Q: The target is a CENP-V/GFA domain-containing protein from Mesorhizobium.

Target sequence: MRGRCLCGAIAFEVDGPAQACVVCHCESCRRQCSAPMTTYIGVLDGQWRWLGKPPKVFNSSPGVERTFCDCCGSPLSFRSKNMSGVMHFFAAAMAEPEKFAPTLHVAFEEKLPWLELADGLPTRFGPDYTKG

Starting antibody Fv: VH: EVQLQQSGAELVRPGSSVKISCKGSGYNFAKSQINWVKQRPGQGLEWIGQIDVVNDDTNYNGKFKGKATLTADKSSSTAYMQLSSLTSEDSAVYFCASWFAKNGTLAIFWGQGTSVTVSS VL: DIVLTQSPASLTVSLGQRATISCRASESVTLDGKNYLHWYQQKPGQPPKLLIYRASTLESGIPARFSGSGSRTDFTLTINPVEADDVATYYCQQYYTSPLTFGGGTKLEIK

Structure prediction before any mutation:
């Protein structure tokens, strides 16, 4: 499955199963995408690749990389040292975003108060989507 | 006023089970998450697990898998924790804590605690 | 698991003095400037009480003599000035990763 930035200069391919698909309410993802919330998929390293031009990288804090297209500005992904070996692609950048329905909310305490969602999905506080 | 009322103290035998209740009032219990915490006498706090009341999704500390079972009943605004195969190491005070989103921040309210004593 | 180490384990201060309690995490609990760490106060026979959320934000109804600071792995709770009502055990708690973990606690006493 493929995704791309708005202008098409950067594309990516995912050929492994998503480790997670989540709705993120955290301020970092909201600012990266300039959106009230975002969705992303977690994909194991070795099961994704960049196509075309490599993305620009912004190190938002130690151990956190956020990527974007420097031609059109489209945000594409992020990864964190605390989730080693996993890339997170913003699901709205996928060619068929309807195939990536989220299964939970993370950072739910950071949800904008006017945003009403009736999806009945479980919620997590803080950014972690893993189960112990 | 937000309140979490836990069931009363339990005196139980080794090998038995106990079920502790946690009833919420004064807020939207159905959209909250209930966390359970253990405190042995004179000791610190240990997270047992949580349940999302929206859909009964649970997440356990691995140390308590098989020991604790979390459930919730939206209609009675009550969460439950069952402890099984009790031993003296399960003697503790058990707290529930409700976590819910409020005005772009996190609200956390605690129950009063339930003492469980396991003795032969 | 993220281990939270509090120091000191016990602290004795005079009324009106400053108390400083440290919490060190084995891994960063900060994502892009947002700290996923809380501070609680617990008095004997009572449940924990939220004092400070996200390391630095004072909970409603908590006196301004409580404050929190720090980021990443190093966090501090400050009580200034210490009053008699502050005799309690103080815990840090992270919710950055599962399992949620607490620090070992710091017992505050007045001399």
């Amino acid at each position: 499955m493929r995704g791309r930035c708005l202008c098409g200069a950067i594309a990516f391919e995912v050929d492994g199963p998503a480790q997670a698909c989540v709705v993120c309410h955290c301020e970092s993802c909201r600012r990266q995408c300039s959106a009230p919330m975002t969705t992303y998929i977690g994909v194991l390293d070795g099961q994704w690749r960049w196509l075309g031009k490599p993305p620009k990288v912004f190190n938002s804090s130690p151990g956190v990389e956020r990527t974007f297209c420097d031609c059109c500005g489209s945000p594409l992904s992020f990864r964190s040292k605390n989730m080693s070996g996993v890339m997170h692609f913003f699901a709205a950048a996928m060619a068929e975003p309807e195939k990536f329905a989220p299964t939970l909310h993370v950072a739910f305490e950071e949800k904008l108060p006017w945003l009403e969602l009736a999806d009945g999905l479980p919620t997590r506080f803080g950014p972690d989507y893993t189960k112990g | 006023e937000v309140q979490l009322q836990q069931s009363g103290a339990e005196l139980v035998r080794p090998g038995s089970s106990v079920k502790i209740s946690c009833k919420g009032s004064g807020y939207n219990f159905a959209k909250s998450q209930i966390n359970w915490v253990k405190q042995r006498p004179g000791q610190g706090l240990e997270w047992i697990g949580q349940i999302d009341v929206v859909n009964d999704d649970t997440n356990y500390n691995g140390k308590f898998k098989g020991k604790a079972t979390l459930t919730a009943d939206k209609s009675s605004s009550t969460a439950y924790m069952q402890l099984s195969s009790l031993t003296s190491e399960d003697s503790a005070v058990y707290f529930c804590a409700s976590w819910f989103a409020k005005n772009g921040t996190l609200a956390i309210f605690w129950g009063q605690g339930t003492s469980v004593t396991v003795s032969s | 698991d993220i281990v939270l180490t509090q120091s000191p384990a016990s602290l004795t201060v005079s009324l009106g003095q400053r108390a400083t309690i440290s919490c060190r995490a084995s891994e960063s609990v900060t994502l892009d400037g947002k700290n996923y760490l809380h501070w609680y106060q617990q008095k004997p026979g009572q449940p924990p009480k939220l004092l400070i959320y996200r390391a630095s934000t004072l909970e409603s109804g908590i006196p301004a003599r409580f404050s929190g600071s720090g980021s990443r792995t190093d966090f501090t709770l400050t009580i200034n000035p210490v009053e008699a009502d502050d005799v309690a055990t103080y815990y840090c708690q992270q919710y950055y990763t599962s399992p949620l973990t607490f620090g070992g606690g710091t017992k505050l006493e007045i001399k």

A: All structures and binding changes described here are computed predictions, not experimental observations.

Q: Each chain is numbered sequentially, with H: and L: marking the binder's heavy and light chains and target residues left unprefixed. What does H:T105I do?

A: H:Thr105, in CDR-H3, only grazes Glu109. Isoleucine is expected to leave affinity about the same, so the starting design remains the incumbent, the best so far. The new side chain also just brushes Glu109, probably too lightly for its chemistry to matter.

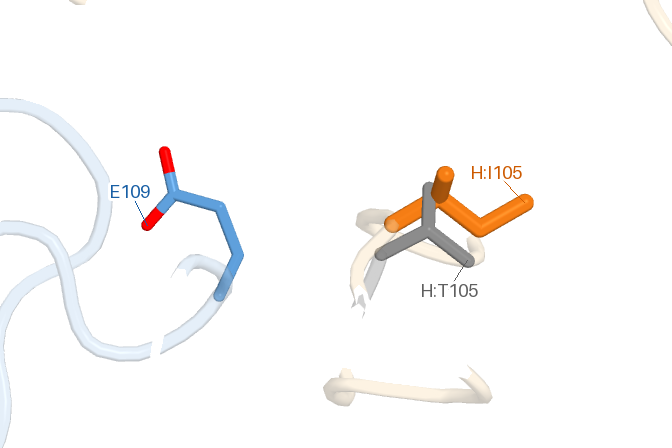
H:T105I near Glu109, with the old side chain gray, the new one orange and target residues blue. Dashes in these pictures mark polar contacts in a single prediction; some don't hold up in repeat predictions, and the text doesn't count them.

Q: What about H:V54S, in CDR-H2?

A: H:Val54 rests against Gly120. No real change in affinity is expected, and the incumbent stays. Serine makes no lasting target contact, while neighbouring H:Asn55 trades its packing against Pro122 for a hydrogen bond to the Leu121 backbone. Small gains and losses may cancel.

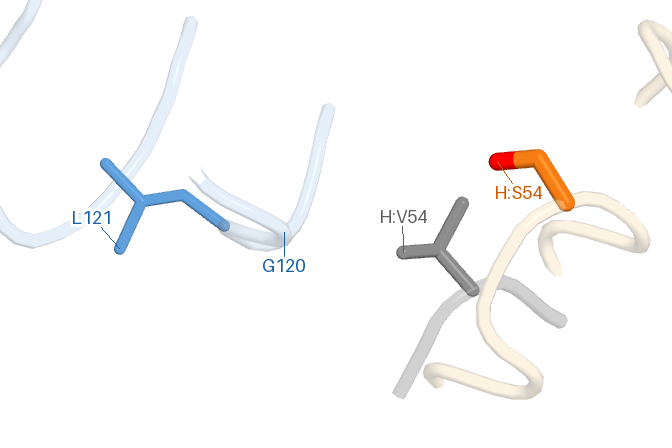
H:V54S with target residues Gly120 and Leu121.

Q: How do H:D52Y and L:K34L fare together?

A: H:Asp52, in CDR-H2, lies against Pro122 and hydrogen-bonds to the Thr123 backbone. L:Lys34, in CDR-L1, forms salt bridges with Glu27 and Glu110. The pair is expected to reduce affinity greatly and is dropped. The variant cannot be placed reliably on the target. Tyrosine may crowd the target backbone, and leucine cannot pair with glutamates, but this step does not separate those effects.

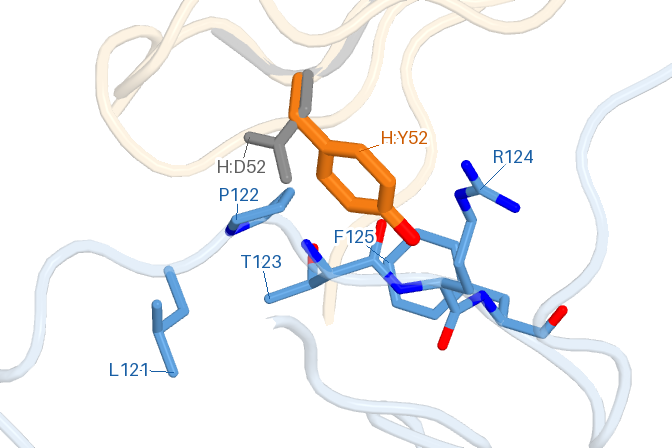
H:D52Y laid onto the earlier design's pose, beside target residues Leu121 to Phe125.

Q: What happens with L:P99H, in CDR-L3?

A: L:Pro99 has no persistent contact with the target. The mutation is expected to enhance affinity, and this design becomes the incumbent. Histidine sits against Gly132, the last residue of the target sequence, and hydrogen-bonds to its backbone, which H:Lys65 stops doing. L:Ser98 also gains a bond to the Thr130 backbone. A side chain that can donate a hydrogen bond, as proline cannot, probably helps the loop hold the target's tail.

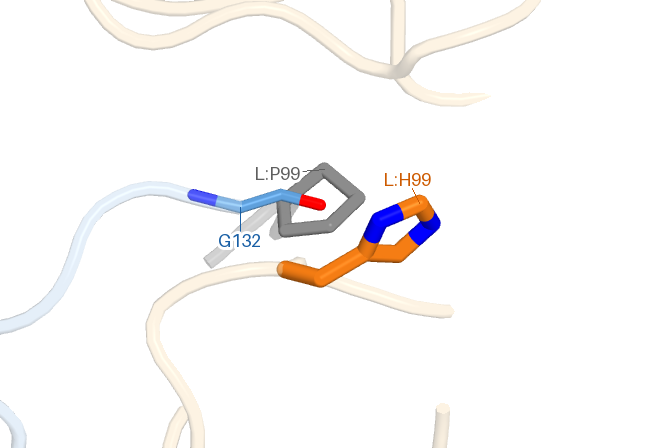
L:P99H with target residue Gly132.

Q: And H:G104Q, in CDR-H3?

A: H:Gly104 scarcely reaches Glu109. Affinity is expected to hold level, so glycine stays. Glutamine extends to Pro113, but that contact may be too modest to repay the cost of ordering a flexible side chain.

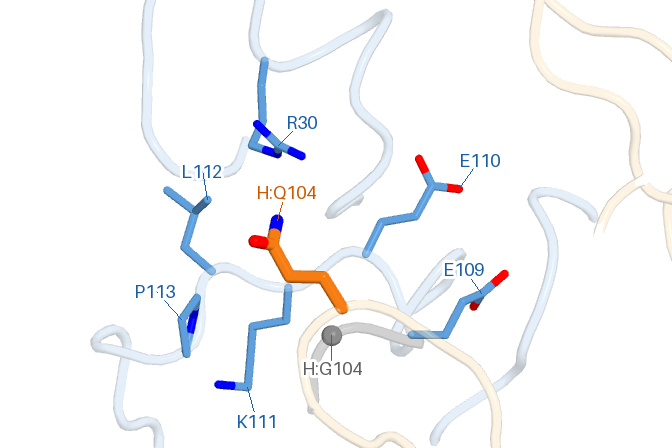
H:G104Q with target residues Arg30 and Glu109 to Pro113.

Q: H:Q33N shortens a side chain in CDR-H1. What follows?

A: H:Gln33 hydrogen-bonds to the Thr123 backbone and leans on Phe125. Asparagine is expected to enhance affinity and is carried forward. It keeps both interactions, and H:Val54 picks up contact with Gly120. The shorter amide may do the same job with less flexibility to lose, though the contacts alone do not explain the gain.

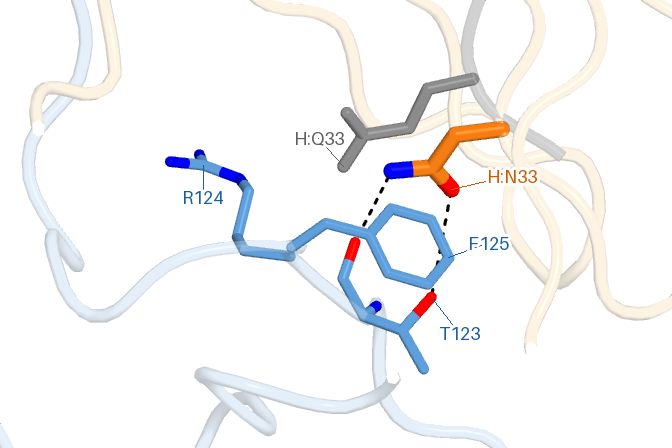
H:Q33N beside target residues Thr123, Arg124 and Phe125.

Q: What comes of L:T97Y, in CDR-L3?

A: L:Thr97 makes only glancing contact with Asp128. Tyrosine is expected to reduce affinity, so it is not kept. It lies against Asp128 and hydrogen-bonds to Asn82, including its backbone, but adjacent L:Ser98 loses a hydrogen bond to Thr130. Fitting in the ring may disturb the loop more than the new contacts are worth.

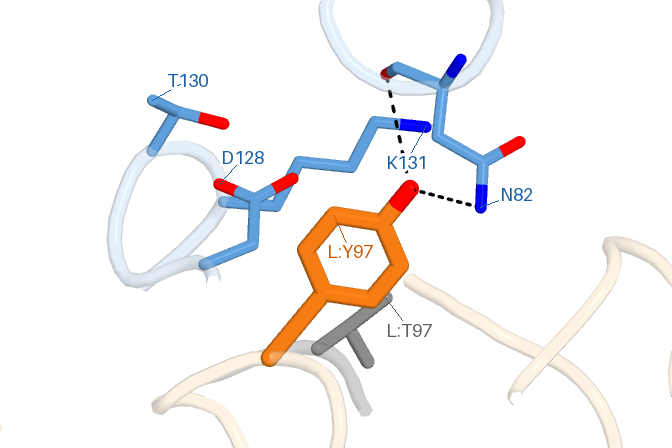
L:T97Y among target residues Asn82, Asp128, Thr130 and Lys131.

Q: What about combining H:N103G with L:Y36P?

A: H:Asn103, in CDR-H3, just skims Pro113. L:Tyr36, in CDR-L1, hydrogen-bonds to Glu110 and covers Gly126 and Pro127. This step is expected to reduce affinity sharply, and the incumbent stands. No dependable binding arrangement emerges. Proline is the likelier cause, since it removes both ring and hydroxyl and constrains the backbone, but neither mutation is tried alone.

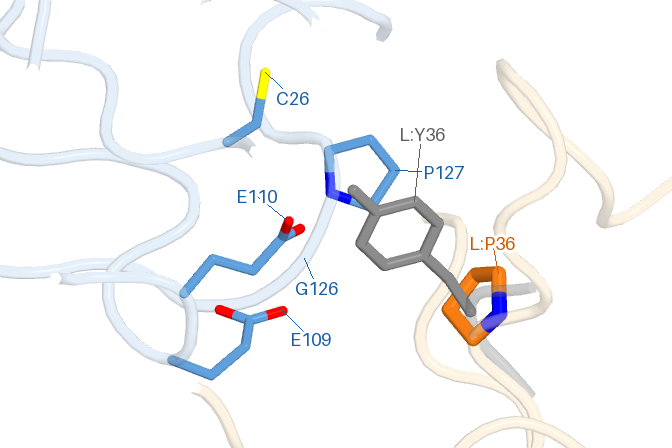
L:Y36P with target residues Glu109, Glu110, Gly126 and Pro127.

Q: How does H:A101L do in CDR-H3?

A: H:Ala101 touches Phe108. With leucine, expected affinity is much the same, and alanine is retained. Leucine additionally reaches Glu109 and Phe125, while the salt bridges from H:Asp57 to Arg124 and from L:Lys34 to Glu110 disappear. Those losses plausibly offset the extra packing.

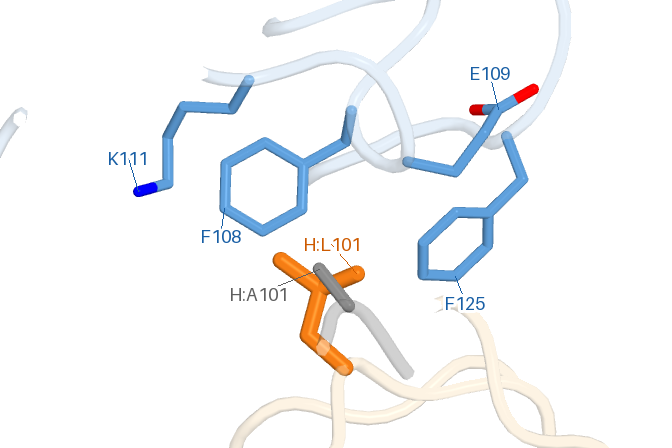
H:A101L with target residues Phe108, Glu109, Lys111 and Phe125.

Q: And H:L106P, in the same loop?

A: In the incumbent, H:Leu106 contacts Glu109 and Phe125. Proline is expected to make little difference to affinity and is not adopted. It keeps only the Glu109 contact. Elsewhere, H:Ala101 also reaches Glu109, and L:Tyr96 loses its hydrogen bond to Asn82. Leucine's contact with Phe125 seems dispensable, perhaps because other binder residues surround that ring.

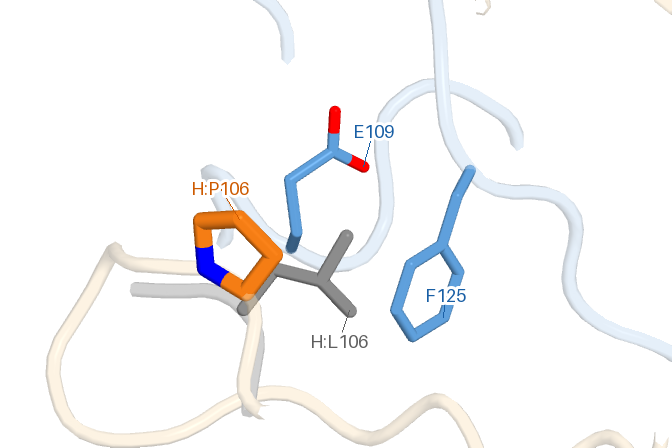
H:L106P with target residues Glu109 and Phe125.

Q: What is the effect of L:L31Y, in CDR-L1?

A: L:Leu31 nestles against the nonpolar Val64 and Pro127. The mutation is expected to reduce affinity substantially, so leucine stays. Tyrosine hydrogen-bonds to Arg66 and meets Ser80 and Pro127, but leaves Val64. Neighbouring L:Asp32 loses its Ser60 packing and its bond to the Ser61 backbone, and L:His99 loses its bond to Gly132. The ring is probably too large for this spot and shifts the binder, at a cost that new salt bridges from L:Arg54 to Glu109 and Glu110 do not cover.

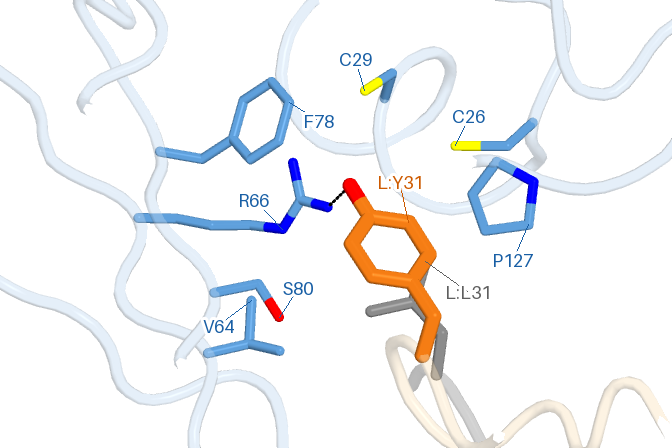
L:L31Y amid target residues including Val64, Arg66, Ser80 and Pro127.

Q: What do H:N28D and H:V54K do as a pair?

A: H:Asn28, in CDR-H1, does not steadily engage the target, while H:Val54 touches Gly120. Together the mutations are expected to enhance affinity, and both enter the incumbent. H:Lys54 keeps the Gly120 contact and adds a hydrogen bond to the Leu121 backbone, although H:Asp52 slips off Pro122. H:Asp28 still has no regular partner. Lysine's long reach and donor group offer a plausible explanation, but the credit cannot be divided.

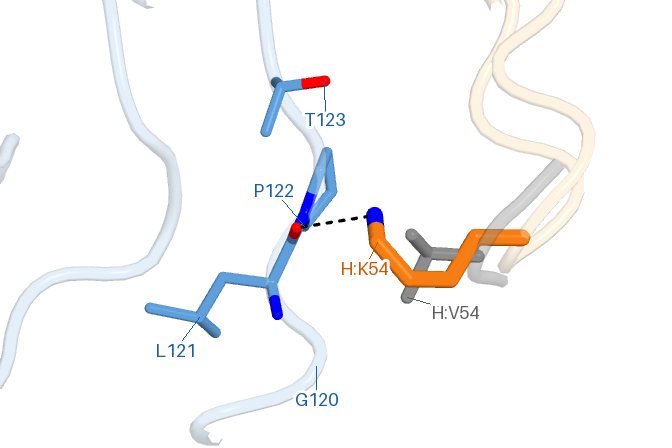
H:V54K along target residues Gly120 to Thr123.

Q: How about L:Y96L with L:H99E, both in CDR-L3?

A: L:Tyr96 hydrogen-bonds to Asn82 and lies against it and Pro127, while L:His99 holds Gly132. The combination is expected to reduce affinity and is set aside. Leucine contacts Asn82, Pro127 and Tyr129, with backbone-to-backbone bonds to Asp128 and Tyr129. Glutamate finds no stable partner, however, and H:Asp57, H:Thr58 and H:Asn59 lose contacts with Lys131. A looser hold on the tail may be responsible, and either mutation could contribute.

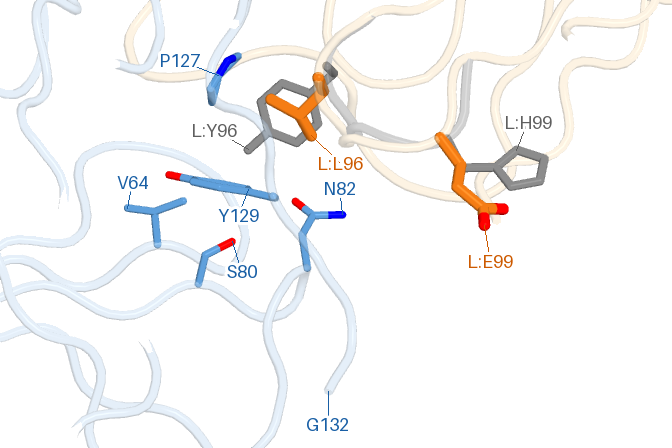
L:Y96L and L:H99E with target residues including Asn82, Pro127, Tyr129 and Gly132.

Q: What does H:W99F do in CDR-H3?

A: H:Trp99 presses against Phe125. Affinity is expected to be essentially unchanged, so the incumbent keeps tryptophan. Phenylalanine meets Phe125 too, suggesting that a smaller aromatic ring suffices. Among other shifts, Lys131 switches its salt bridge from H:Asp57 to L:Glu27.

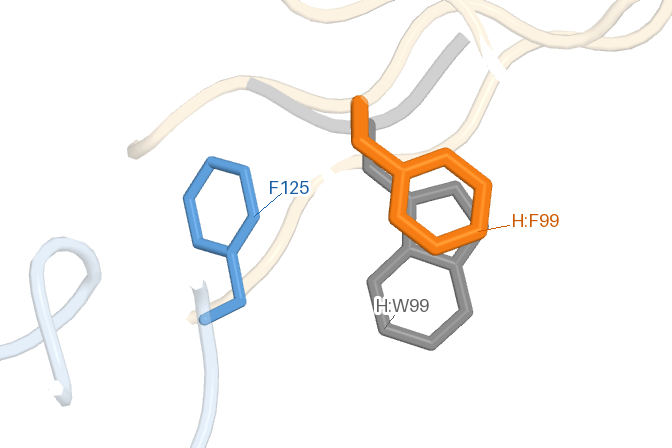
H:W99F beside target residue Phe125.

Q: And H:N59Q together with H:L106K?

A: H:Asn59, in CDR-H2, rests on Lys131 and hydrogen-bonds to the Gly132 backbone. H:Leu106 touches Glu109 and Phe125. These mutations are expected to reduce affinity, and neither is kept. Glutamine leaves the tail to bond with Arg124, and lysine touches Glu109 without forming a salt bridge. Phe125 loses contact with both this position and H:Asn33, and H:Lys54 releases Gly120 and Leu121. Since H:L106P also gives up Phe125 at no clear cost, the other losses or the added charge seem likelier causes.

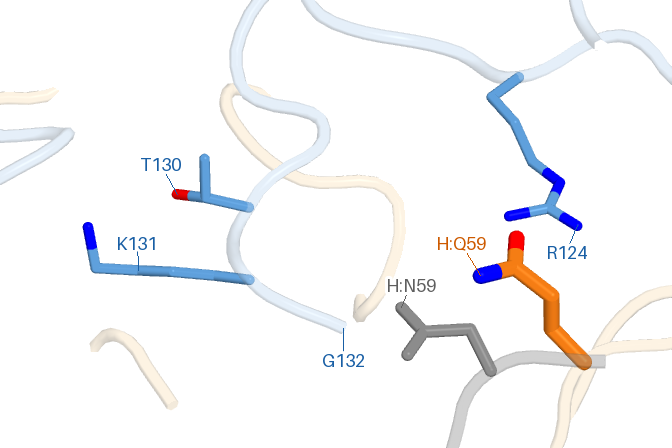
H:N59Q with target residues Arg124, Thr130, Lys131 and Gly132.

Q: What results from H:K54H plus H:G104R?

A: H:Lys54 contacts Gly120 and bonds to the Leu121 backbone, whereas H:Gly104 hardly meets Glu109. The step is expected to reduce affinity, leaving the incumbent in place. Histidine keeps Gly120 but lacks the backbone bond. Arginine reaches Leu112 and Pro113, bringing its positive charge close to the target's Arg30. Neutral glutamine is tolerated there, so repulsion is a reasonable suspect, as is the lost bond.

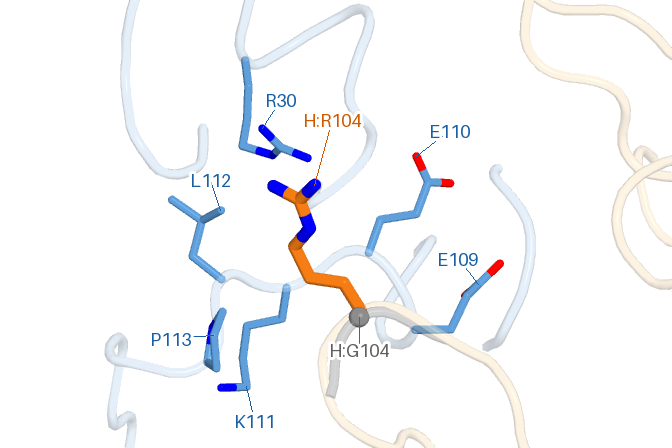
H:G104R with target residues Arg30 and Glu109 to Pro113.

Q: What does L:Y96T do?

A: L:Tyr96 spans Asn82 and Pro127 and hydrogen-bonds to the former. Threonine is expected to reduce affinity markedly and is rejected. It only brushes Asn82, Pro127 and Asp128, and CDR-H2 contacts with Lys131 fall away. Bulk probably matters more than the hydrogen bond, which H:L106P loses without evident penalty. Consistent with this, the pair containing L:Y96L preserves the packing and suffers less.

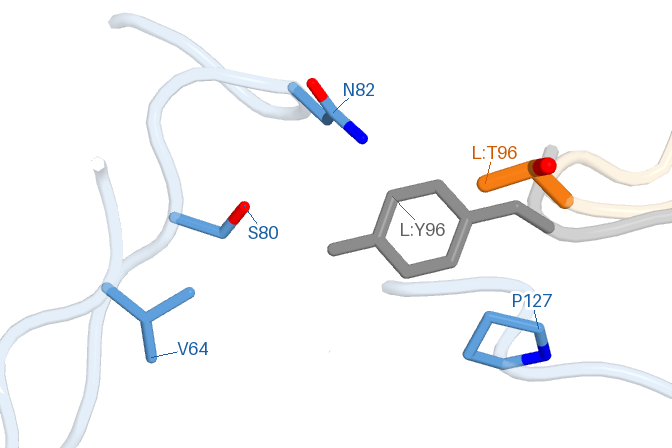
L:Y96T with target residues Val64, Ser80, Asn82 and Pro127.

Q: Which design comes out best overall?

A: It is the incumbent carrying H:N28D, H:Q33N, H:V54K and L:P99H. Together these are expected to enhance affinity greatly over the start, and the interface is predicted with confidence.

Final design: VH: EVQLQQSGAELVRPGSSVKISCKGSGYDFAKSNINWVKQRPGQGLEWIGQIDVKNDDTNYNGKFKGKATLTADKSSSTAYMQLSSLTSEDSAVYFCASWFAKNGTLAIFWGQGTSVTVSS VL: DIVLTQSPASLTVSLGQRATISCRASESVTLDGKNYLHWYQQKPGQPPKLLIYRASTLESGIPARFSGSGSRTDFTLTINPVEADDVATYYCQQYYTSHLTFGGGTKLEIK

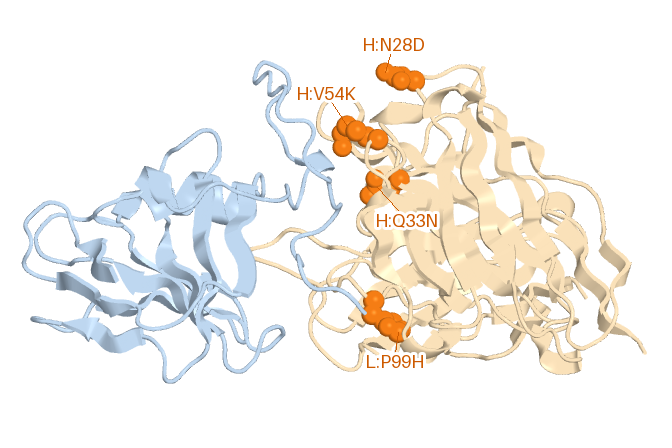
The whole final complex, with the target pale blue, the binder pale orange and side chains that differ from the start as orange spheres.

Q: What does this target want from a binder?

A: The predictions favor polar side chains that reach the backbone of the target's Gly120 to Gly132 loop. H:Asn33 and H:Asp52 bond to Thr123, H:Lys54 to Leu121, and H:Asn59 and L:His99 to Gly132.

Around the middle of that loop, they favor well-fitted packing: an aromatic ring such as H:Trp99 against Phe125, and L:Tyr36, L:Tyr96 and the smaller L:Leu31 against Pro127. Complementary charges complete the modelled interface, with L:Asp32 facing Arg66, L:Lys34 facing Glu27 and Glu110, and H:Asp57 facing Arg124 and Lys131.

They disfavor tyrosine in place of L:Leu31 or L:Thr97, and a small residue in place of L:Tyr96. Less certainly, because the evidence comes from pairs, they argue against bulk at H:Asp52, removing the charge of L:Lys34, proline at L:Tyr36, releasing Gly132 and placing positive charge near Arg30. The single mutations tried in CDR-H3 leave predicted affinity about level, and an added contact is best judged alongside whatever it displaces.